# Designing a minibinder for a mercuric transport protein

The target is the mercuric transport protein periplasmic component from *Crenothrix polyspora*.

Target sequence: MKNIIFLLLLTQSGFLFAAEQSVVLSIPGMDCPVCPITIKKSLQKVAGVKSVDVSYESKTAAVTFDDQLSGLPDLLKATENVGYSSNLQDGKK

Starting binder sequence: SSPPSAAAAREFAKIKAALDRLVEVMRDASDDDIEEVRRALEEAGRKTGQPEEYDELFRDFVRRIRS

This is the structural model for those sequences.
Amino acid sequence: MKNIIFLLLLTQSGFLFAAEQSVVLSIPGMDCPVCPITIKKSLQKVAGVKSVDVSYESKTAAVTFDDQLSGLPDLLKATENVGYSSNLQDGKK
Amino acid sequence: SSPPSAAAAREFAKIKAALDRLVEVMRDASDDDIEEVRRALEEAGRKTGQPEEYDELFRDFVRRIRS
Repeated sequence: MKNIIFLLLLTQSGFLFAAEQSVVLSIPGMDCPVCPITIKKSLQKVAGVKSVDVSYESKTAAVTFDDQLSGLPDLLKATENVGYSSNLQDGKK
Repeated sequence: SSPPSAAAAREFAKIKAALDRLVEVMRDASDDDIEEVRRALEEAGRKTGQPEEYDELFRDFVRRIRS
């Protein structure tokens, strides 16, 4: 019993709150060399976004964000507002 | 002074449309952001044989984000 409680306390210490999530958006309309810049800037303006990594080759954007300040719908709207429909990329199963 | 091919003209128009949308989100652009755009346009100009057209497009872009 005491050993189990000790392990739980260790995991809670590593649970110091970092409300960061990472998602990958699929953006099939990304078909020009400037498109990644426009998408990156649109996502960077969303509250709580920490990083954006846009891949022209795979037509995706990897976004790390504070999920207490924004959410997936805000990211999807941001790219839509600049003319790029996006959706959550299906994860590996 | 030859006119560009149809494919090169379509590429230029597509990039111009993307830049038009980018102006709307770049009002507080950093020098690094502007340099990233410059590099993308320079590469496009080299690939299509239109370096002067894309250089002019870049200058117009900078003017528009400052207005």

Every structure and change in binding described here is a prediction, not a measurement.

## The binder's helices around the target's Pro33 and Ile37

Q: What does asparagine in place of Glu36 do in the binder's second helix?

A: The change is predicted to be tolerated. Glu36 rests against the target's Ile37 and forms a salt bridge with its Lys40. Neutral asparagine keeps only the Ile37 contact, so the charge pair seems dispensable. The starting sequence remains the working design.

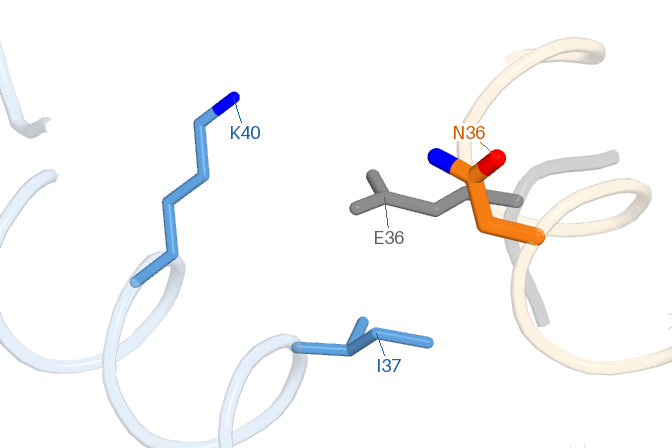
Asparagine in place of Glu36 near the target's Ile37 and Lys40, with the old side chain gray, the new one orange and target residues blue. Dashes in these pictures mark polar contacts in a single prediction; the description keeps to bonds found in a majority of the models.

Q: What about leucine in place of Glu11 and phenylalanine in place of Leu22, both in the binder's first helix?

A: Predicted binding hardly moves, and neither is kept. Glu11 grazes the target's Pro33, and leucine adds only a faint touch on Cys32. Phenylalanine meets the same target residues as Leu22 (Ile37, Thr38 and Lys41), suggesting that this patch has room for a larger nonpolar group.

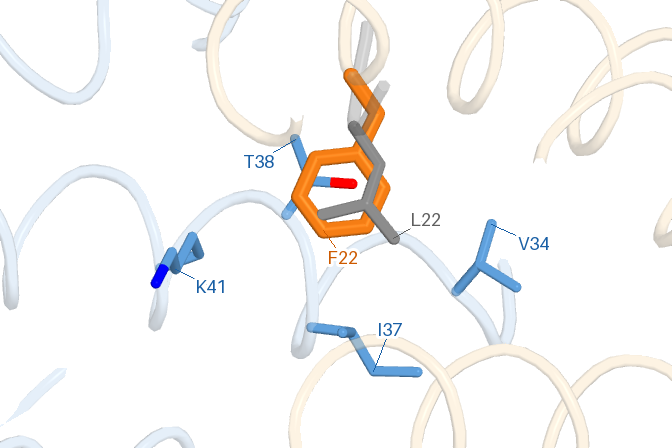
Phenylalanine in place of Leu22, with the target's Val34, Ile37, Thr38 and Lys41.

Q: How does the binder fare with glutamine in place of Glu11 and, on its second helix, arginine in place of Ala40?

A: This pair is also predicted to be tolerated. Glutamine settles against the target's Cys32. Where Ala40 meets only the target's Pro33, arginine hydrogen-bonds to that residue's backbone and extends to Val34 and Ile37. The binder's Glu36 loses its salt bridge, however, and the added contacts bring no net gain. The working design stands.

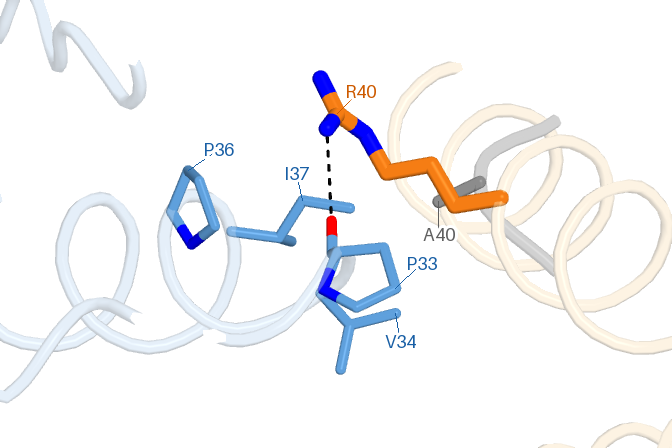
Arginine in place of Ala40, with the target's Pro33, Val34, Pro36 and Ile37.

Q: What happens with tyrosine in place of Ile15, in the binder's first helix?

A: The variant is predicted to bind more weakly and is set aside. Ile15 lies against the target's Pro33. Tyrosine touches both Pro33 and Val34, but the binder's Lys14 loses contact with the target's Cys32. The large ring may crowd the approach to this loop.

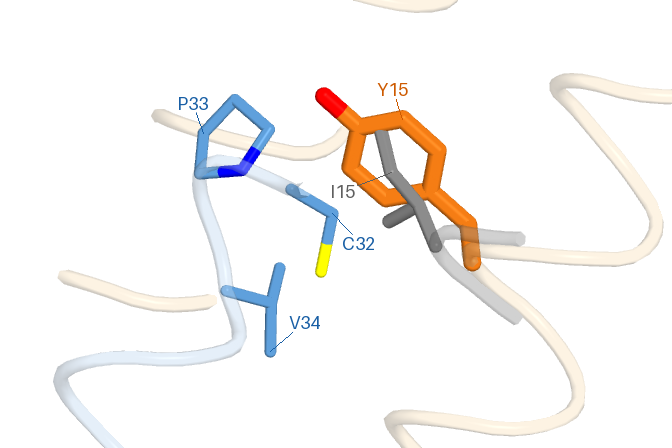
Tyrosine in place of Ile15, with the target's Cys32, Pro33 and Val34.

Q: And valine in place of the binder's Ile15?

A: Here the predicted effect is neutral, so isoleucine stays. Valine reaches the target's Pro33 and Val34, as tyrosine does, without costing Lys14 its contact. That fits the idea that bulk is tyrosine's problem.

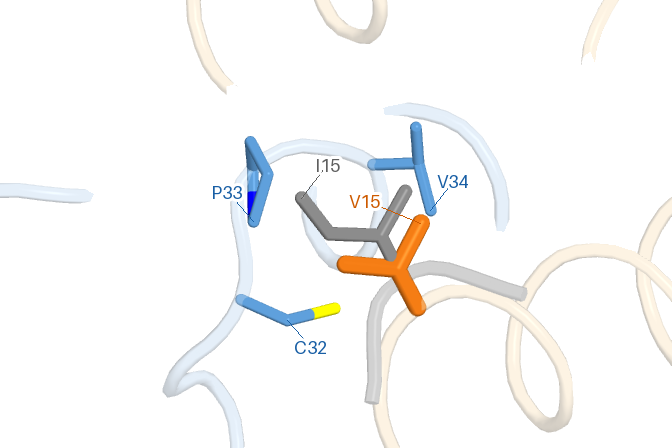
Valine in place of Ile15, with the target's Cys32, Pro33 and Val34.

## Along the binder's first helix

Q: What does leucine in place of Val25 do, near the end of this helix?

A: The variant is predicted to bind much more tightly and becomes the working design. Val25 touches the target's Lys41 and Lys45, whereas leucine lies against Lys41 and Ser42. Farther back, the binder's Ile15 picks up the target's Cys32. Leucine reaches farther than valine and suits a helix better, which may seat the whole segment more snugly, though the contacts alone hardly explain so large a gain.

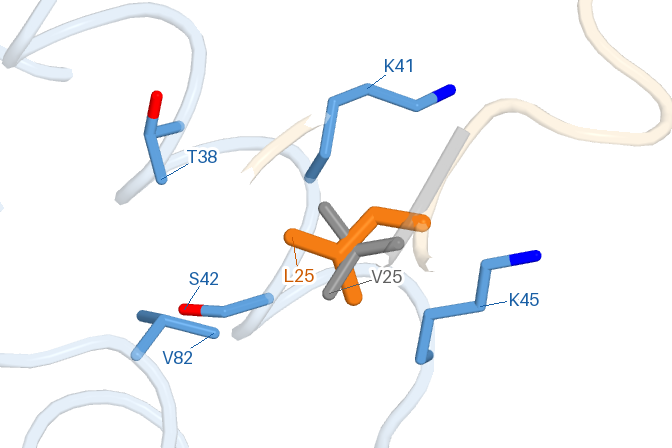
Leucine in place of Val25, with the target's Thr38, Lys41, Ser42, Lys45 and Val82.

Q: With Leu25 present, what comes of asparagine in place of the binder's Ile15?

A: The change is predicted to be advantageous and is carried forward. Isoleucine now touches the target's Cys32, Pro33 and Val34. Asparagine gives up Pro33, keeps the others and hydrogen-bonds to the backbone of Val34. A compact amide can satisfy an exposed backbone group, which probably explains its edge over the residues tried earlier. The binder's Glu11 and Ala44 also settle against Pro33, and Leu25 reaches the target's Lys45.

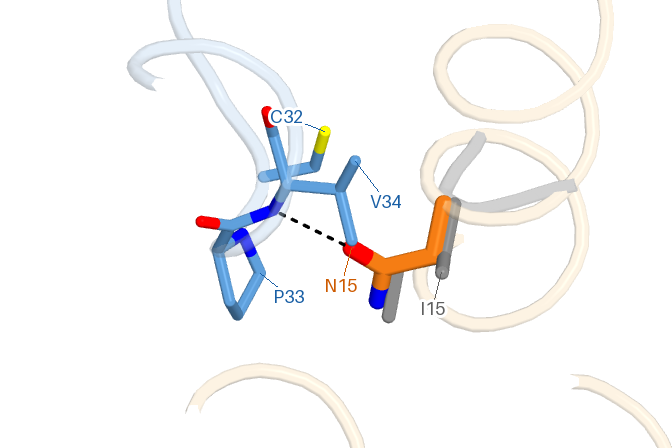
Asparagine in place of Ile15, with the target's Cys32, Pro33 and Val34.

Q: What if the binder has threonine in place of Lys14 and histidine in place of Leu22?

A: Together they are predicted to be severely damaging, and both are dropped. Lys14 forms a salt bridge with the target's Asp31 and leans on Cys32, while short, uncharged threonine makes no lasting contact. Histidine keeps the target's Thr38 but leaves Ile37 and Lys41 to hydrogen-bond with the backbone of Val82. The binder's Asn15 also loses its hydrogen bond. Either change could be responsible.

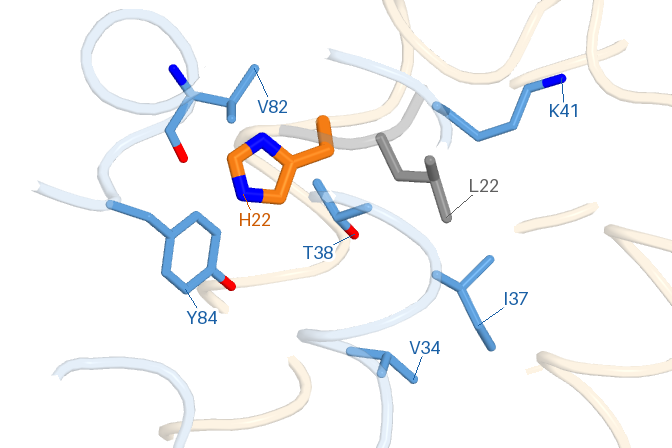
Histidine in place of Leu22, with target residues including Ile37, Thr38, Lys41 and Val82.

Q: How do arginine in place of Glu11 and serine in place of Ala40 affect the binder?

A: Much weaker binding is predicted, so the working design is unchanged. Arginine touches the target's Pro33 just as glutamate does, and serine firms up alanine's faint contact with Ile37. The losses lie elsewhere on the second helix: the binder's Glu36 and Val37 leave the target's Ile37, and Leu41 leaves its Val34. That helix may have shifted, but neither change can be singled out.

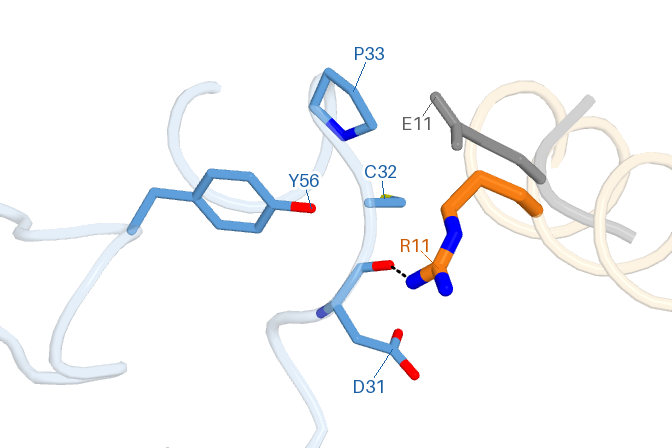
Arginine in place of Glu11, with the target's Asp31, Cys32, Pro33 and Tyr56.

Q: What about proline in place of Ser2, in the binder's opening loop, with methionine in place of Glu11?

A: This variant is predicted to bind more tightly, and both changes join the working design. Neither serine nor proline has a lasting contact with the target. Methionine trades glutamate's contact with the target's Pro33 for Cys32, a plausible partner for a flexible, sulfur-bearing chain. The binder's Asp28 also regains a salt bridge with the target's Lys45. Glutamine reached Cys32 in an earlier pair without benefit, so that contact may not be the whole story, and proline's share is unknown.

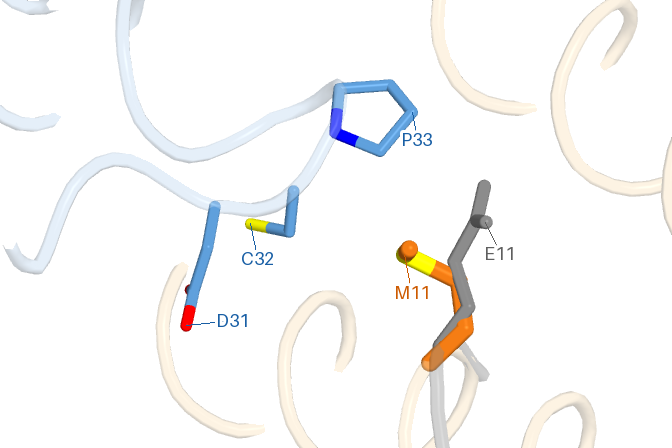
Methionine in place of Glu11, with the target's Asp31, Cys32 and Pro33.

## Facing the target's helix, from Val34 to Lys45

Q: What follows from phenylalanine in place of Leu19 and isoleucine in place of Leu25, both on the binder's first helix?

A: The pair is predicted to be highly damaging and is not kept. Each new residue retains its predecessor's target partners: Val34 for position 19, and Lys41, Ser42 and Lys45 for position 25. Yet the binder's Asn15 and Ala18 no longer nestle against Val34, and Lys14 leaves the target's Cys32. The ring may displace its neighbors, or isoleucine, branched near the backbone like valine, may fit poorly.

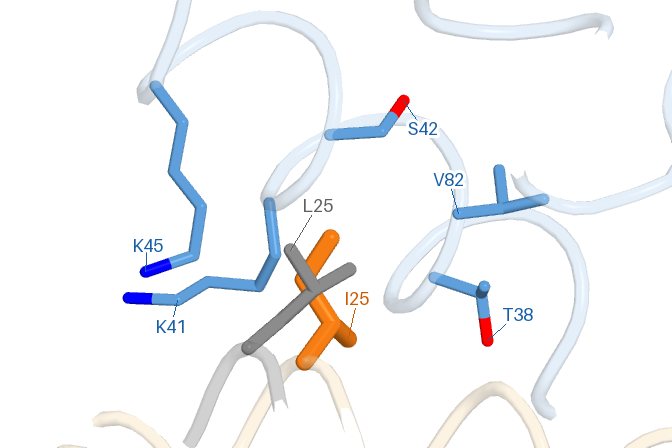
Isoleucine in place of Leu25, with the target's Thr38, Lys41, Ser42, Lys45 and Val82.

Q: What does lysine in place of Ala18 do, midway along that helix?

A: It is predicted to weaken binding sharply, and alanine stays. Ala18 sits against the target's Val34 and makes a backbone hydrogen bond with Thr38. Lysine loses both and reaches to the target's Tyr84, while the binder's Asn15 loses Cys32, Val34 and its hydrogen bond. The space appears too tight for a long, charged chain.

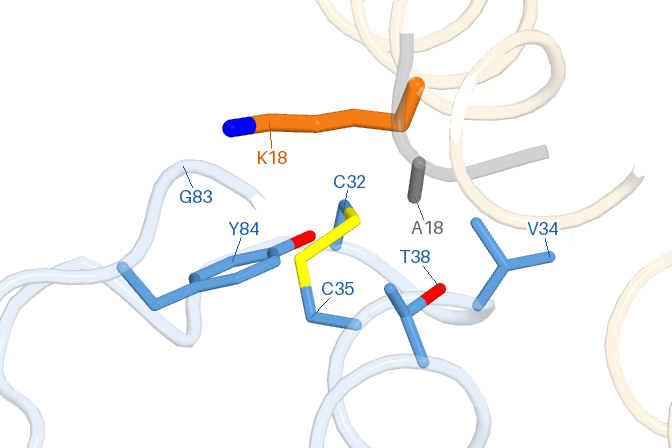
Lysine in place of Ala18, with target residues including Val34, Thr38 and Tyr84.

Q: How does tyrosine in place of the binder's Leu25 compare?

A: It is predicted to be tolerated, without displacing leucine. The ring keeps the target's Lys41, Ser42 and Lys45 and adds Val82, although the binder's Asp28 loses its salt bridge. Unlike position 15, this site seems to have room for a ring.

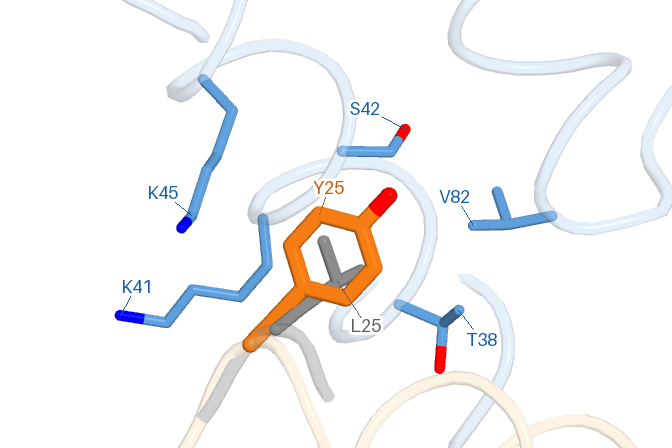
Tyrosine in place of Leu25, with the target's Thr38, Lys41, Ser42, Lys45 and Val82.

Q: Back on the binder's second helix, what about aspartate in place of Glu36?

A: Predicted binding is essentially unchanged, and glutamate remains. The shorter acid only brushes the target's Ile37 and forms no salt bridge with its Lys40. As with asparagine, losing that bridge appears to cost little.

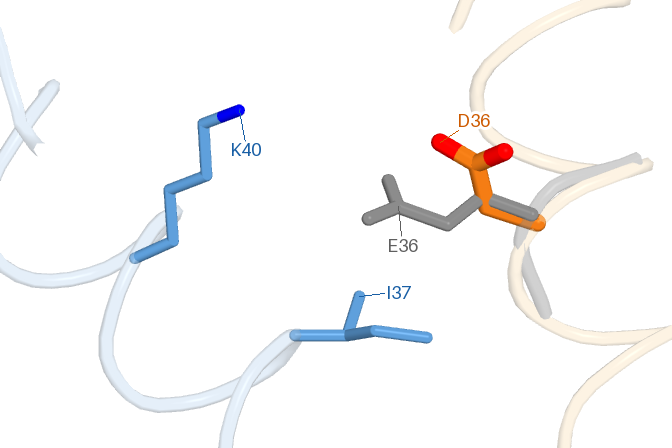
Aspartate in place of Glu36, with the target's Ile37 and Lys40.

Q: What happens with isoleucine in place of Ala18 and valine in place of Asp28, in the loop after the binder's first helix?

A: The variant is predicted to bind far more weakly and is discarded. Isoleucine touches the target's Val34 and Thr38 but lacks alanine's backbone hydrogen bond, and valine cannot replace the salt bridge to Lys45. The binder's Lys14 and Asn15 lose close contact with the target's Asp31 and Cys32, respectively. Crowding at position 18 would match the lysine result, though valine may contribute.

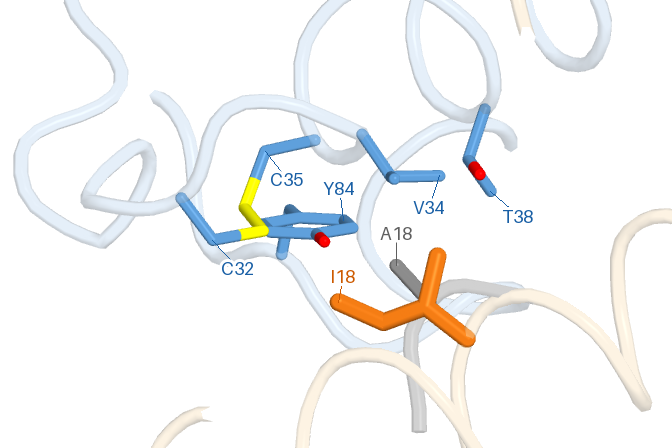
Isoleucine in place of Ala18, with target residues including Cys32, Val34 and Thr38.

Q: What does arginine in place of the binder's Leu22 do?

A: This change is predicted to be strongly damaging, so leucine is retained. Arginine keeps the target's Thr38 but abandons Ile37 and Lys41, hydrogen-bonding to Tyr84 instead. The binder's Met11, Lys14 and Asn15 all lose the target's Cys32. As in the histidine variant, a new hydrogen bond seems a poor exchange for nonpolar cover, and the positive charge may sit badly near Lys41.

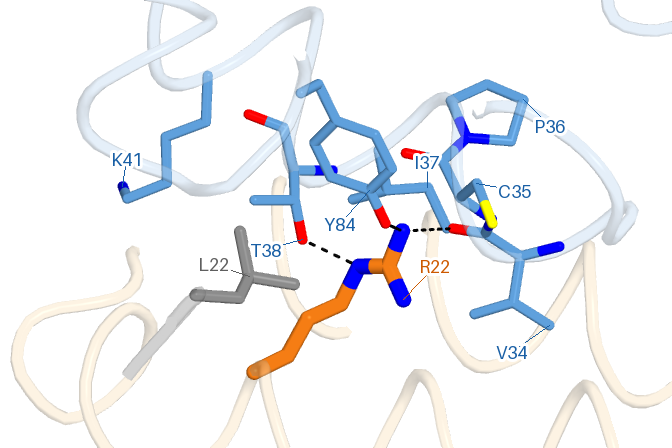
Arginine in place of Leu22, with target residues including Ile37, Thr38, Lys41 and Tyr84.

## The interface as a whole

The best design has proline in place of Ser2, methionine in place of Glu11, asparagine in place of Ile15 and leucine in place of Val25. It is predicted to bind much more tightly than the starting binder, with a confidently modelled interface.

Final sequence: SPPPSAAAARMFAKNKAALDRLVELMRDASDDDIEEVRRALEEAGRKTGQPEEYDELFRDFVRRIRS

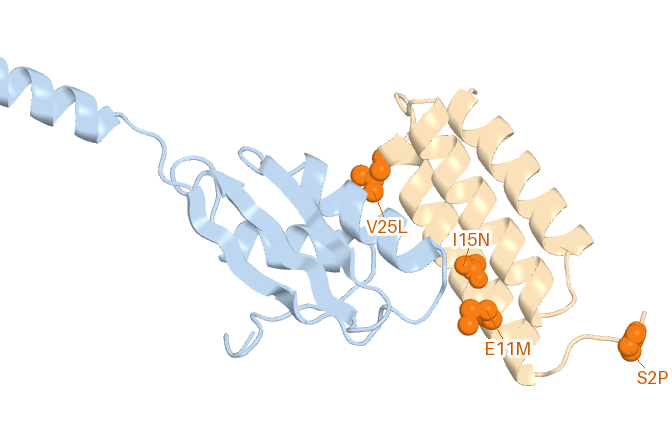
The final complex, with the target pale blue, the binder pale orange and side chains that differ from the start as orange spheres.

The predictions favor a binder whose first helix lies close along the target from Asp31 to Lys45. At one end, they favor a compact polar residue at binder position 15, with asparagine bonding to the target's Val34 backbone. Beside it, Lys14 pairs with the target's Asp31 and Met11 meets Cys32, though neither was tested alone.

In the middle, they favor tiny Ala18 against the target's Val34, flanked by Leu19, and a nonpolar residue at position 22 covering the target's Ile37, Thr38 and Lys41. At the far end, position 25 does best with leucine or tyrosine reaching the target's Lys41 and Ser42. The second helix adds cover over the target's Pro33, Val34 and Ile37, but the salt bridge from binder position 36 looks optional.

The predictions argue against a large ring at binder position 15, bigger side chains at 18, arginine and possibly histidine at 22, and valine and possibly isoleucine at 25. A new contact is seldom worth having if it loosens the hold on the target's Cys32 and Val34.